# Variants of a minibinder against a DUF86 domain-containing protein

The target was a DUF86 domain-containing protein.

Target sequence: MDREKIIKILSDIDKYLKDLEGRKIVSLGDLRNLEKYYACSMILFSLLNRVIDLGQEIVISKKFGMPSSYKDIFRLLYERRIVNKKNFEGLKKFVDLRNALSHEYYRADEKKIFDALQEIEQVEKFVSEAKNFLKKN

Starting minibinder: SEPMRMMNIAIDVLGPEDFVGWLRRQIPHARARVTGRNLETTRAFVRQARRVIAEFEREIRAAQ

Predicted structure:
Amino acid sequence: MDREKIIKILSDIDKYLKDLEGRKIVSLGDLRNLEKYYACSMILFSLLNRVIDLGQEIVISKKFGMPSSYKDIFRLLYERRIVNKKNFEGLKKFVDLRNALSHEYYRADEKKIFDALQEIEQVEKFVSEAKNFLKKN
Amino acid sequence: SEPMRMMNIAIDVLGPEDFVGWLRRQIPHARARVTGRNLETTRAFVRQARRVIAEFEREIRAAQ
């Protein structure tokens, strides 16, 4: 297992979570400001890519299987009881959001972004469970 | 700073001996990436890293 790569991934996630908090998006109306919308969207896209990277690094290094999709990464972690069902369902929604944020021809719905921000604790929970797993294994 | 953040994470996910080894490797990495903009932060990191290494090595020896 490449622990230095994982430490870097975790450091990036922590930074993006703090950057996102610092944007102070507290209402849907904040996302109608285009500067706030694009800054938040860029931070969230970067965060979610690193969340996927963390999950993939665990799955591959522990040989839990070969994921067929980004959602499959989190299914494999759920089957190994690293994440519970609620966290797995939340992480799947974050994969959908990450894909919507990657579109170059249209913007993701502000409501979807705001709703995801209200559930950001599912990312924090995944990070905590990943750290606990890595410490024990 | 990024090196300080990585050190805090490494404490959470590595055992004591592996953490010391990892942290020792971070000192030359941080020095190799010094710029005018990060010189003070780099010096602070290196000082703190050396203090933490010394503390952990004392605790590791005391446990043996």

All structures and binding outcomes here were predicted by computation rather than measured.

## 1. V13I

V13I was predicted to bind better than the starting design and became the parent sequence. Like valine, the isoleucine in binder helix 1 lay against target I7 and K131, with a backbone hydrogen bond to R3. It also reached target L134, so the extra carbon probably filled this nonpolar patch more completely.

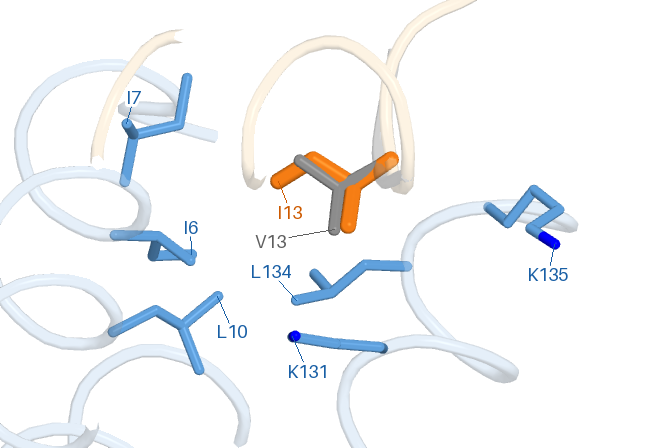
V13I with target I7, L10, K131 and L134, showing the old side chain in gray, the new one in orange and target residues in blue. Throughout, dashed lines are the polar contacts of just the one model drawn; the text follows the consensus of the predictions, so the two can differ.

## 2. I13L+L14F

Predicted affinity decreased sharply with I13L+L14F, and the pair was dropped. In the parent sequence, I13 touched target I7, K131 and L134, while loop residue L14 rested on target R3. The mutant could not be placed reliably on the target. Altered branching at 13 or added bulk at 14 may have spoiled the fit, but neither change was tested alone.

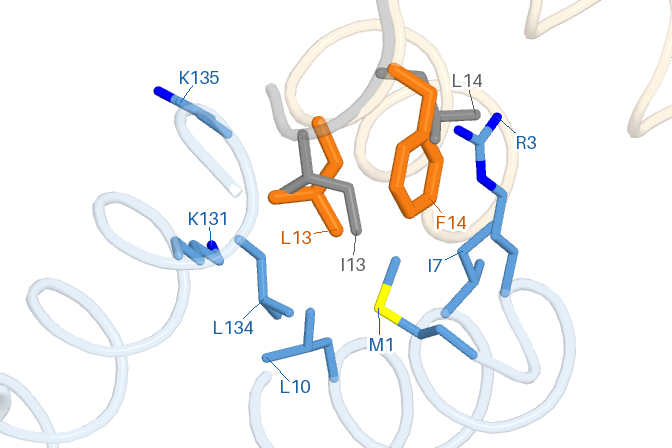
I13L+L14F with target R3, I7, K131 and L134.

## 3. R5H

The R5H mutant was predicted to bind worse, so arginine stayed. From helix 1, R5 had hydrogen-bonded to target S11 and lain along D14 and K15. Histidine is shorter and mostly neutral, perhaps a poor match for that polar stretch, though its modelled placement was too uncertain to confirm this.

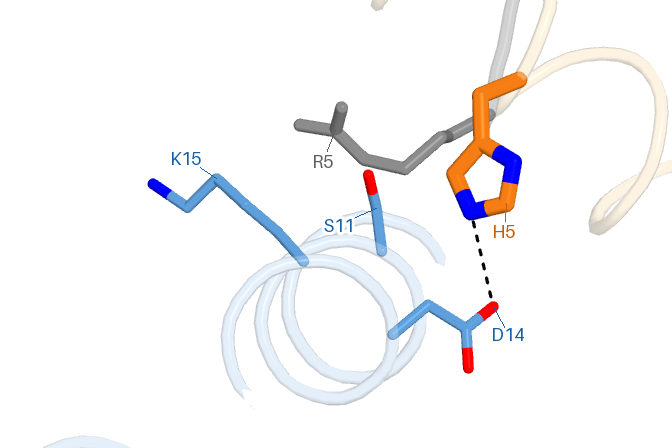
R5H with target S11, D14 and K15.

## 4. H29R

H29R increased predicted affinity and was carried forward. The histidine in binder helix 2 had only grazed target E4, whereas arginine formed a salt bridge with it. Longer reach and a positive charge likely suited this glutamate, which already paired with binder R25.

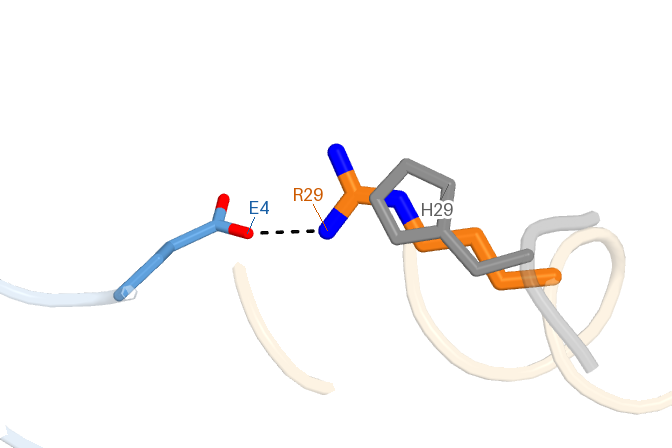
H29R beside target E4.

## 5. I9L

With I9L, the design was predicted to bind far worse, and the parent sequence stood. I9, in binder helix 1, had nestled against target I7, L10 and S11, while the mutant had no dependable binding mode. Leucine matches isoleucine in size but branches farther from the backbone, which suggests that shape mattered here.

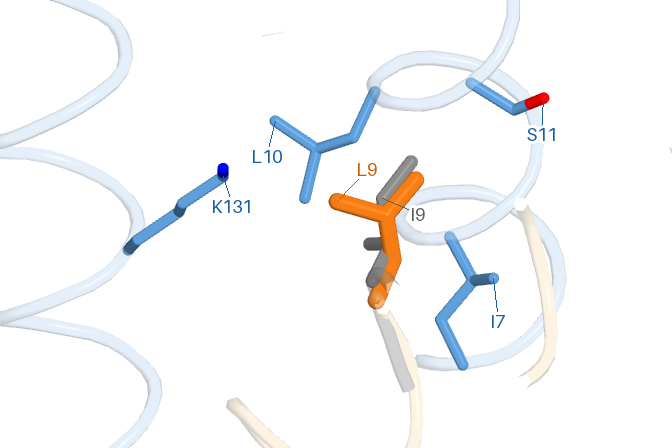
I9L with target I7, L10, S11 and K131.

## 6. A10F+Q26R

A10F+Q26R brought a large decrease in predicted affinity and was discarded. Binder A10, in helix 1, had sat against target I7, and Q26, in helix 2, had just brushed target E4. A phenyl ring may have been too large for the alanine's space, but with paired changes and no trustworthy model of the complex, the cause remained open.

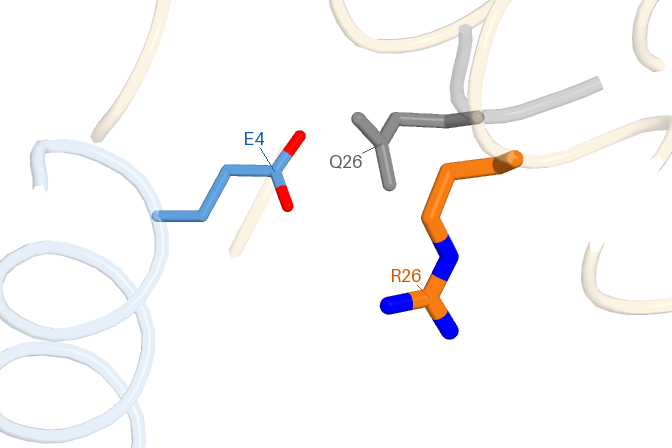
Q26R beside target E4.

## 7. R25Y

Predicted affinity decreased with R25Y, which was not kept. The helix 2 arginine had formed a salt bridge with target E4, and tyrosine made no lasting contact. Binder W22 traded its packing against E4 for a hydrogen bond, and binder Q26 also bonded to E4, but these neutral partners apparently could not replace the charge pair.

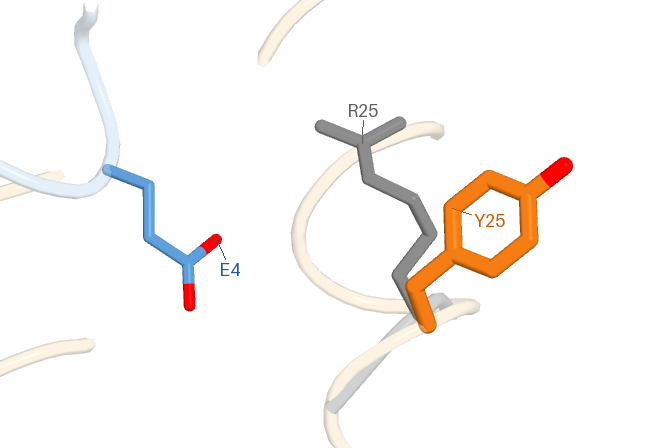
R25Y beside target E4.

## 8. D12E+W22F

D12E+W22F was predicted to bind better, and both changes entered the parent sequence. In binder helix 1, D12 had scarcely reached target K131 and K135, whereas the longer glutamate lay against K131 and formed a salt bridge. In helix 2, phenylalanine preserved tryptophan's packing on target E4 and I7.

Binder A10 lost touch with target I7, and binder I13 lost its backbone hydrogen bond to target R3. The salt bridge was a plausible source of the gain, although neither change was isolated.

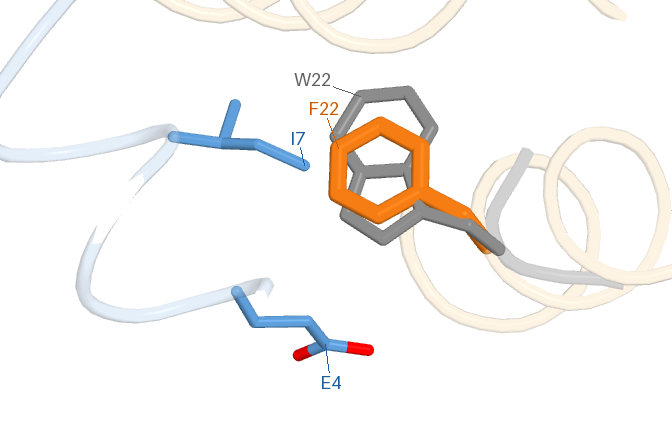
W22F with target E4 and I7.

## 9. F19L

An increase in predicted affinity followed F19L, which was retained. Neither residue at this helix 2 position touched the target consistently, so the contacts did not explain the result.

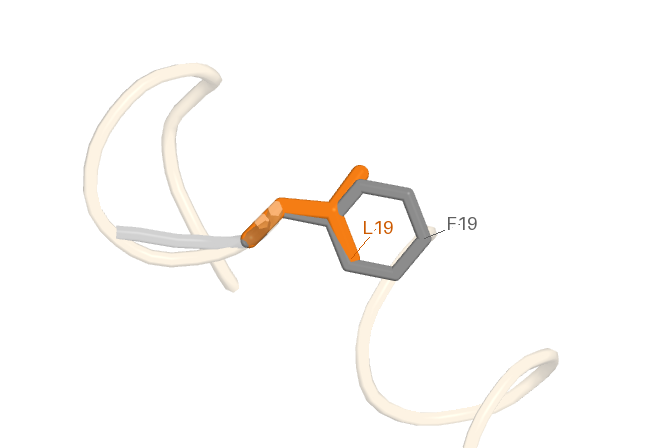
F19L, with no target residue near enough to draw.

## 10. I9V+F56S

The I9V+F56S mutant was predicted to bind better and became the parent sequence. Valine kept isoleucine's contacts with target I7, L10 and S11, perhaps because both, unlike leucine, branch at the beta carbon. Position 56, in helix 3, had no regular target contact before or after. Binder R5 lost its hydrogen bonding to target S11 and its packing on D14. The contacts gave no clear reason for the gain, and neither change could be credited alone.

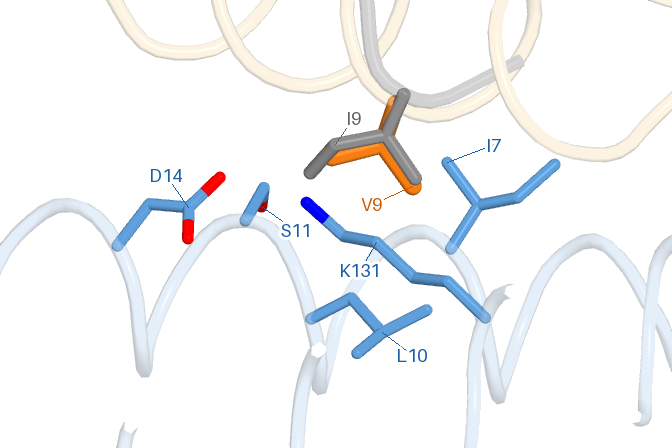
I9V with target I7, L10, S11, D14 and K131.

## 11. M6E+G21A

M6E+G21A left predicted affinity about the same and was not adopted. Methionine in helix 1 had covered target I7 and K8, while glutamate touched only I7. Position 21, in helix 2, stayed off the interface. Binder E2 stopped packing against target K8, but binder I13 regained its backbone hydrogen bond to target R3, so small effects may have cancelled.

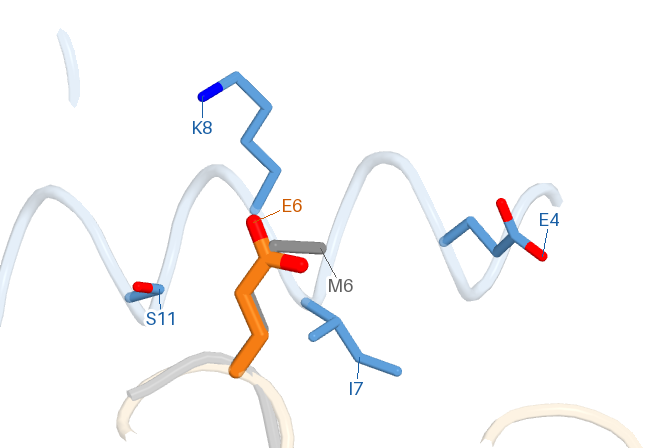
M6E with target E4, I7, K8 and S11.

## 12. L14E

L14E was predicted to bind much worse, so leucine remained. It had reached from the binder loop to target R3 and I7, and the mutant had no credible docked arrangement. Although target R3 was positive, placing a charge against nonpolar I7 probably cost more than any attraction could repay.

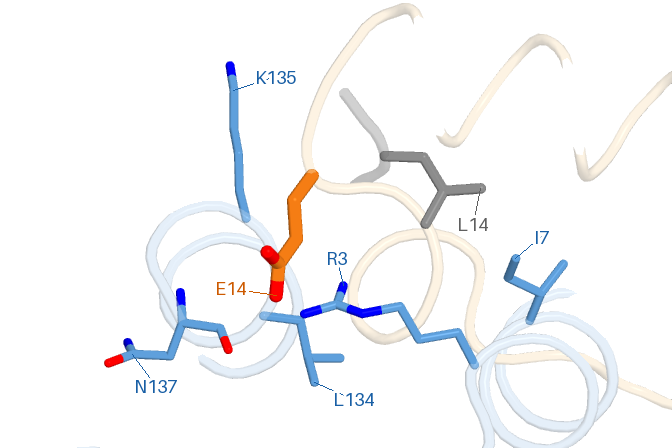
L14E laid onto the parent sequence's pose, with target R3, I7, L134 and K135.

## 13. V34A

Predicted affinity was essentially unchanged by V34A, and the parent sequence stood. Neither valine nor alanine at this binder loop position engaged the target, consistent with the neutral result.

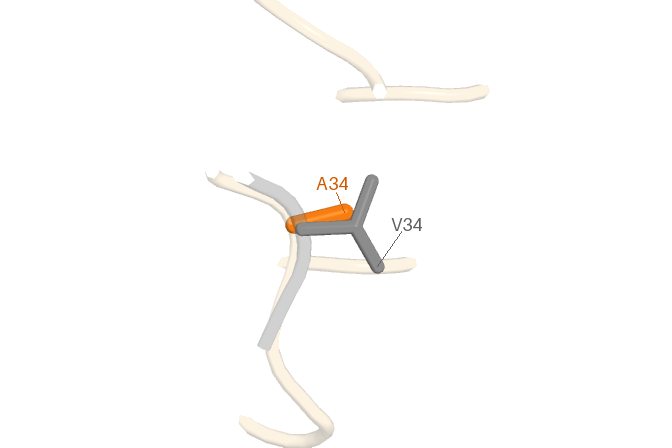
V34A, with no target residue close enough to show.

## 14. R29K

The R29K mutant was predicted to bind about as well as the parent sequence, which kept its arginine. Lysine maintained the salt bridge from helix 2 to target E4, although binder R25 lost its own. Given the earlier comparison with histidine, position 29 seemed to favor a long, positive side chain of either kind.

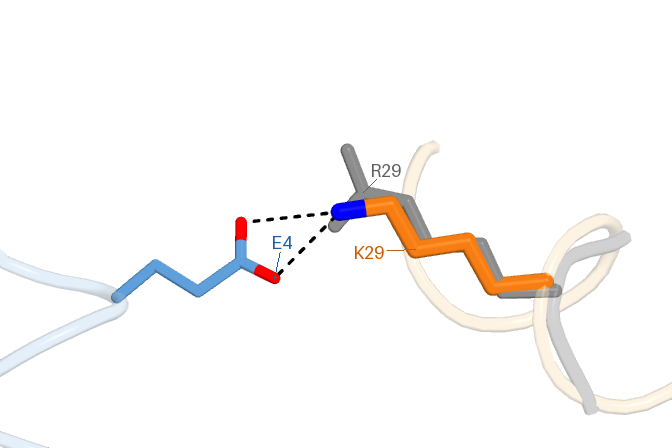
R29K beside target E4.

## 15. M4F+R37D

M4F+R37D made little difference to predicted affinity and was set aside. Binder positions 4, in helix 1, and 37, in a loop, lacked persistent target contacts in both designs. Binder R5 recovered a hydrogen bond to the backbone of target S11, without evident benefit.

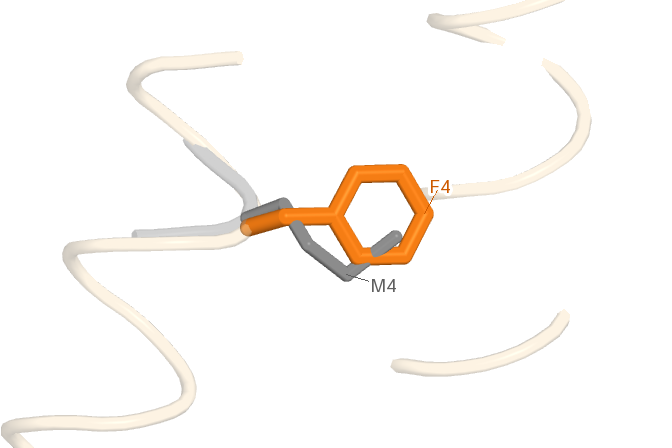
M4F, with no target residue near enough to draw.

## 16. L14D

Predicted affinity decreased steeply with L14D, which was rejected. Leucine's packing against target R3 and I7 gave way to an unreliable model of the complex. Aspartate thus behaved like glutamate, suggesting that this loop position needed nonpolar surface that neither acid supplied.

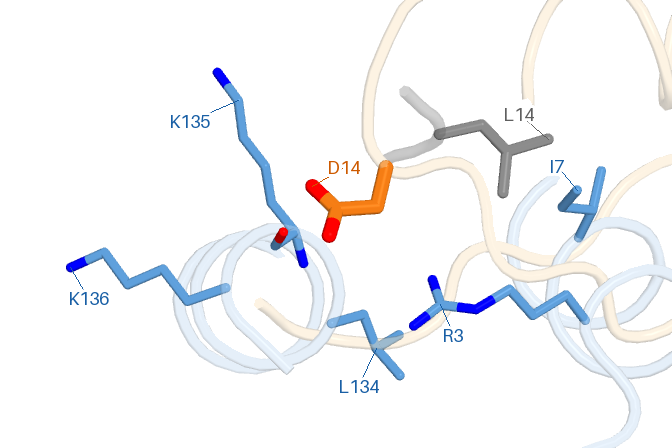
L14D laid onto the parent sequence's pose, with target R3, I7, L134 and K135.

## 17. E2W

E2W was predicted to bind worse and was not carried forward. In helix 1, E2 had rested against target K8 and formed a salt bridge with it, despite the like charge of target D12 nearby. Tryptophan merely skimmed target S11. Binder M6 also lost contact with target K8, and binder V9 with target S11. Those losses probably outweighed any relief from repulsion.

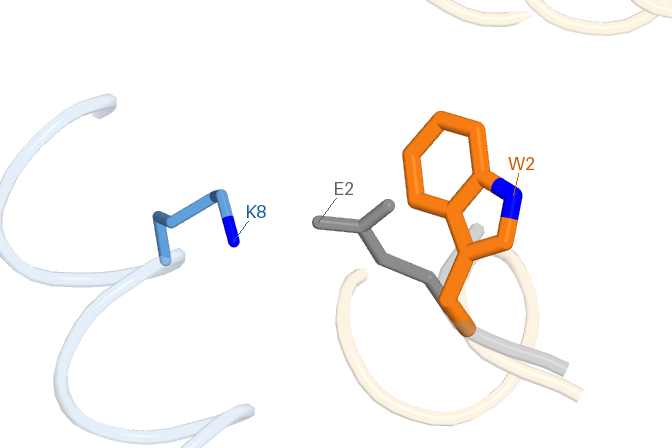
E2W beside target K8.

## 18. E2H+E12R

E2H+E12R decreased predicted affinity, leaving the parent sequence in place. These helix 1 changes removed the salt bridges to target K8 and K131. Histidine only brushed target S11, and binder M6 slipped off target K8. Arginine still lay against target K131 and hydrogen-bonded to N132. Binder I13 gained contact with target L10, and binder L14 a backbone hydrogen bond to target K135, but these apparently fell short of compensating. The effects of the two changes could not be separated.

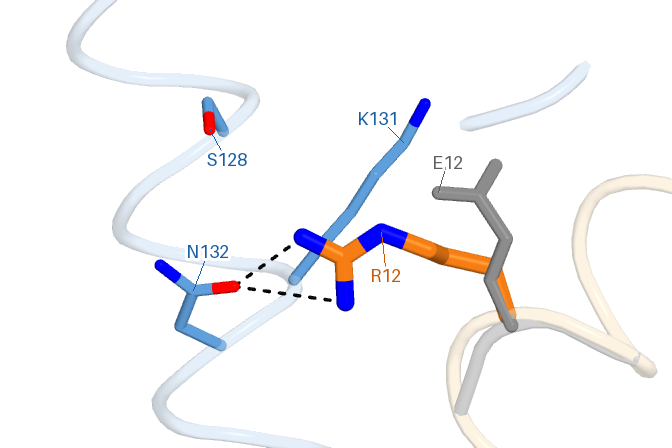
E12R with target S128, K131 and N132.

## The final design and what the predictions favor

The best design was mutant 10, which carried I9V+D12E+V13I+F19L+W22F+H29R+F56S. It was predicted to bind far better than the start, with a confidently modelled interface.

Final sequence: SEPMRMMNVAIEILGPEDLVGFLRRQIPRARARVTGRNLETTRAFVRQARRVIAESEREIRAAQ

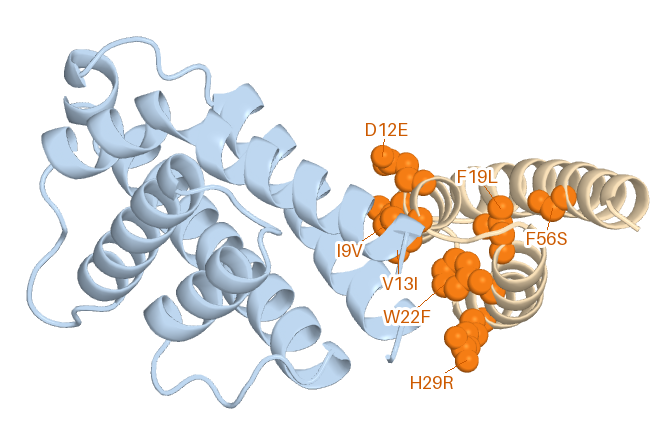
The final complex, with the target pale blue, the binder pale orange and side chains that differ from the start as orange spheres.

The predictions favored a closely fitted nonpolar cluster around target I7. On the binder, that meant valine or isoleucine at 9, isoleucine at 13 reaching target L134, leucine at 14 and an aromatic ring at 22. M6 joined this cluster but appeared more tolerant of change.

Around it, they favored complementary charges: binder glutamates at 2 and 12 facing target K8 and K131, and arginine at 25 with arginine or lysine at 29 facing target E4. Arginine also outperformed histidine at 5. Binder L19 and S56 were retained without an explanation from the contacts.

The changes most strongly disfavored were leucine at 9, an acid at 14, and the pairs I13L+L14F and A10F+Q26R. Replacing the salt-bridging residue at 2 or 25 with an aromatic one also decreased predicted affinity.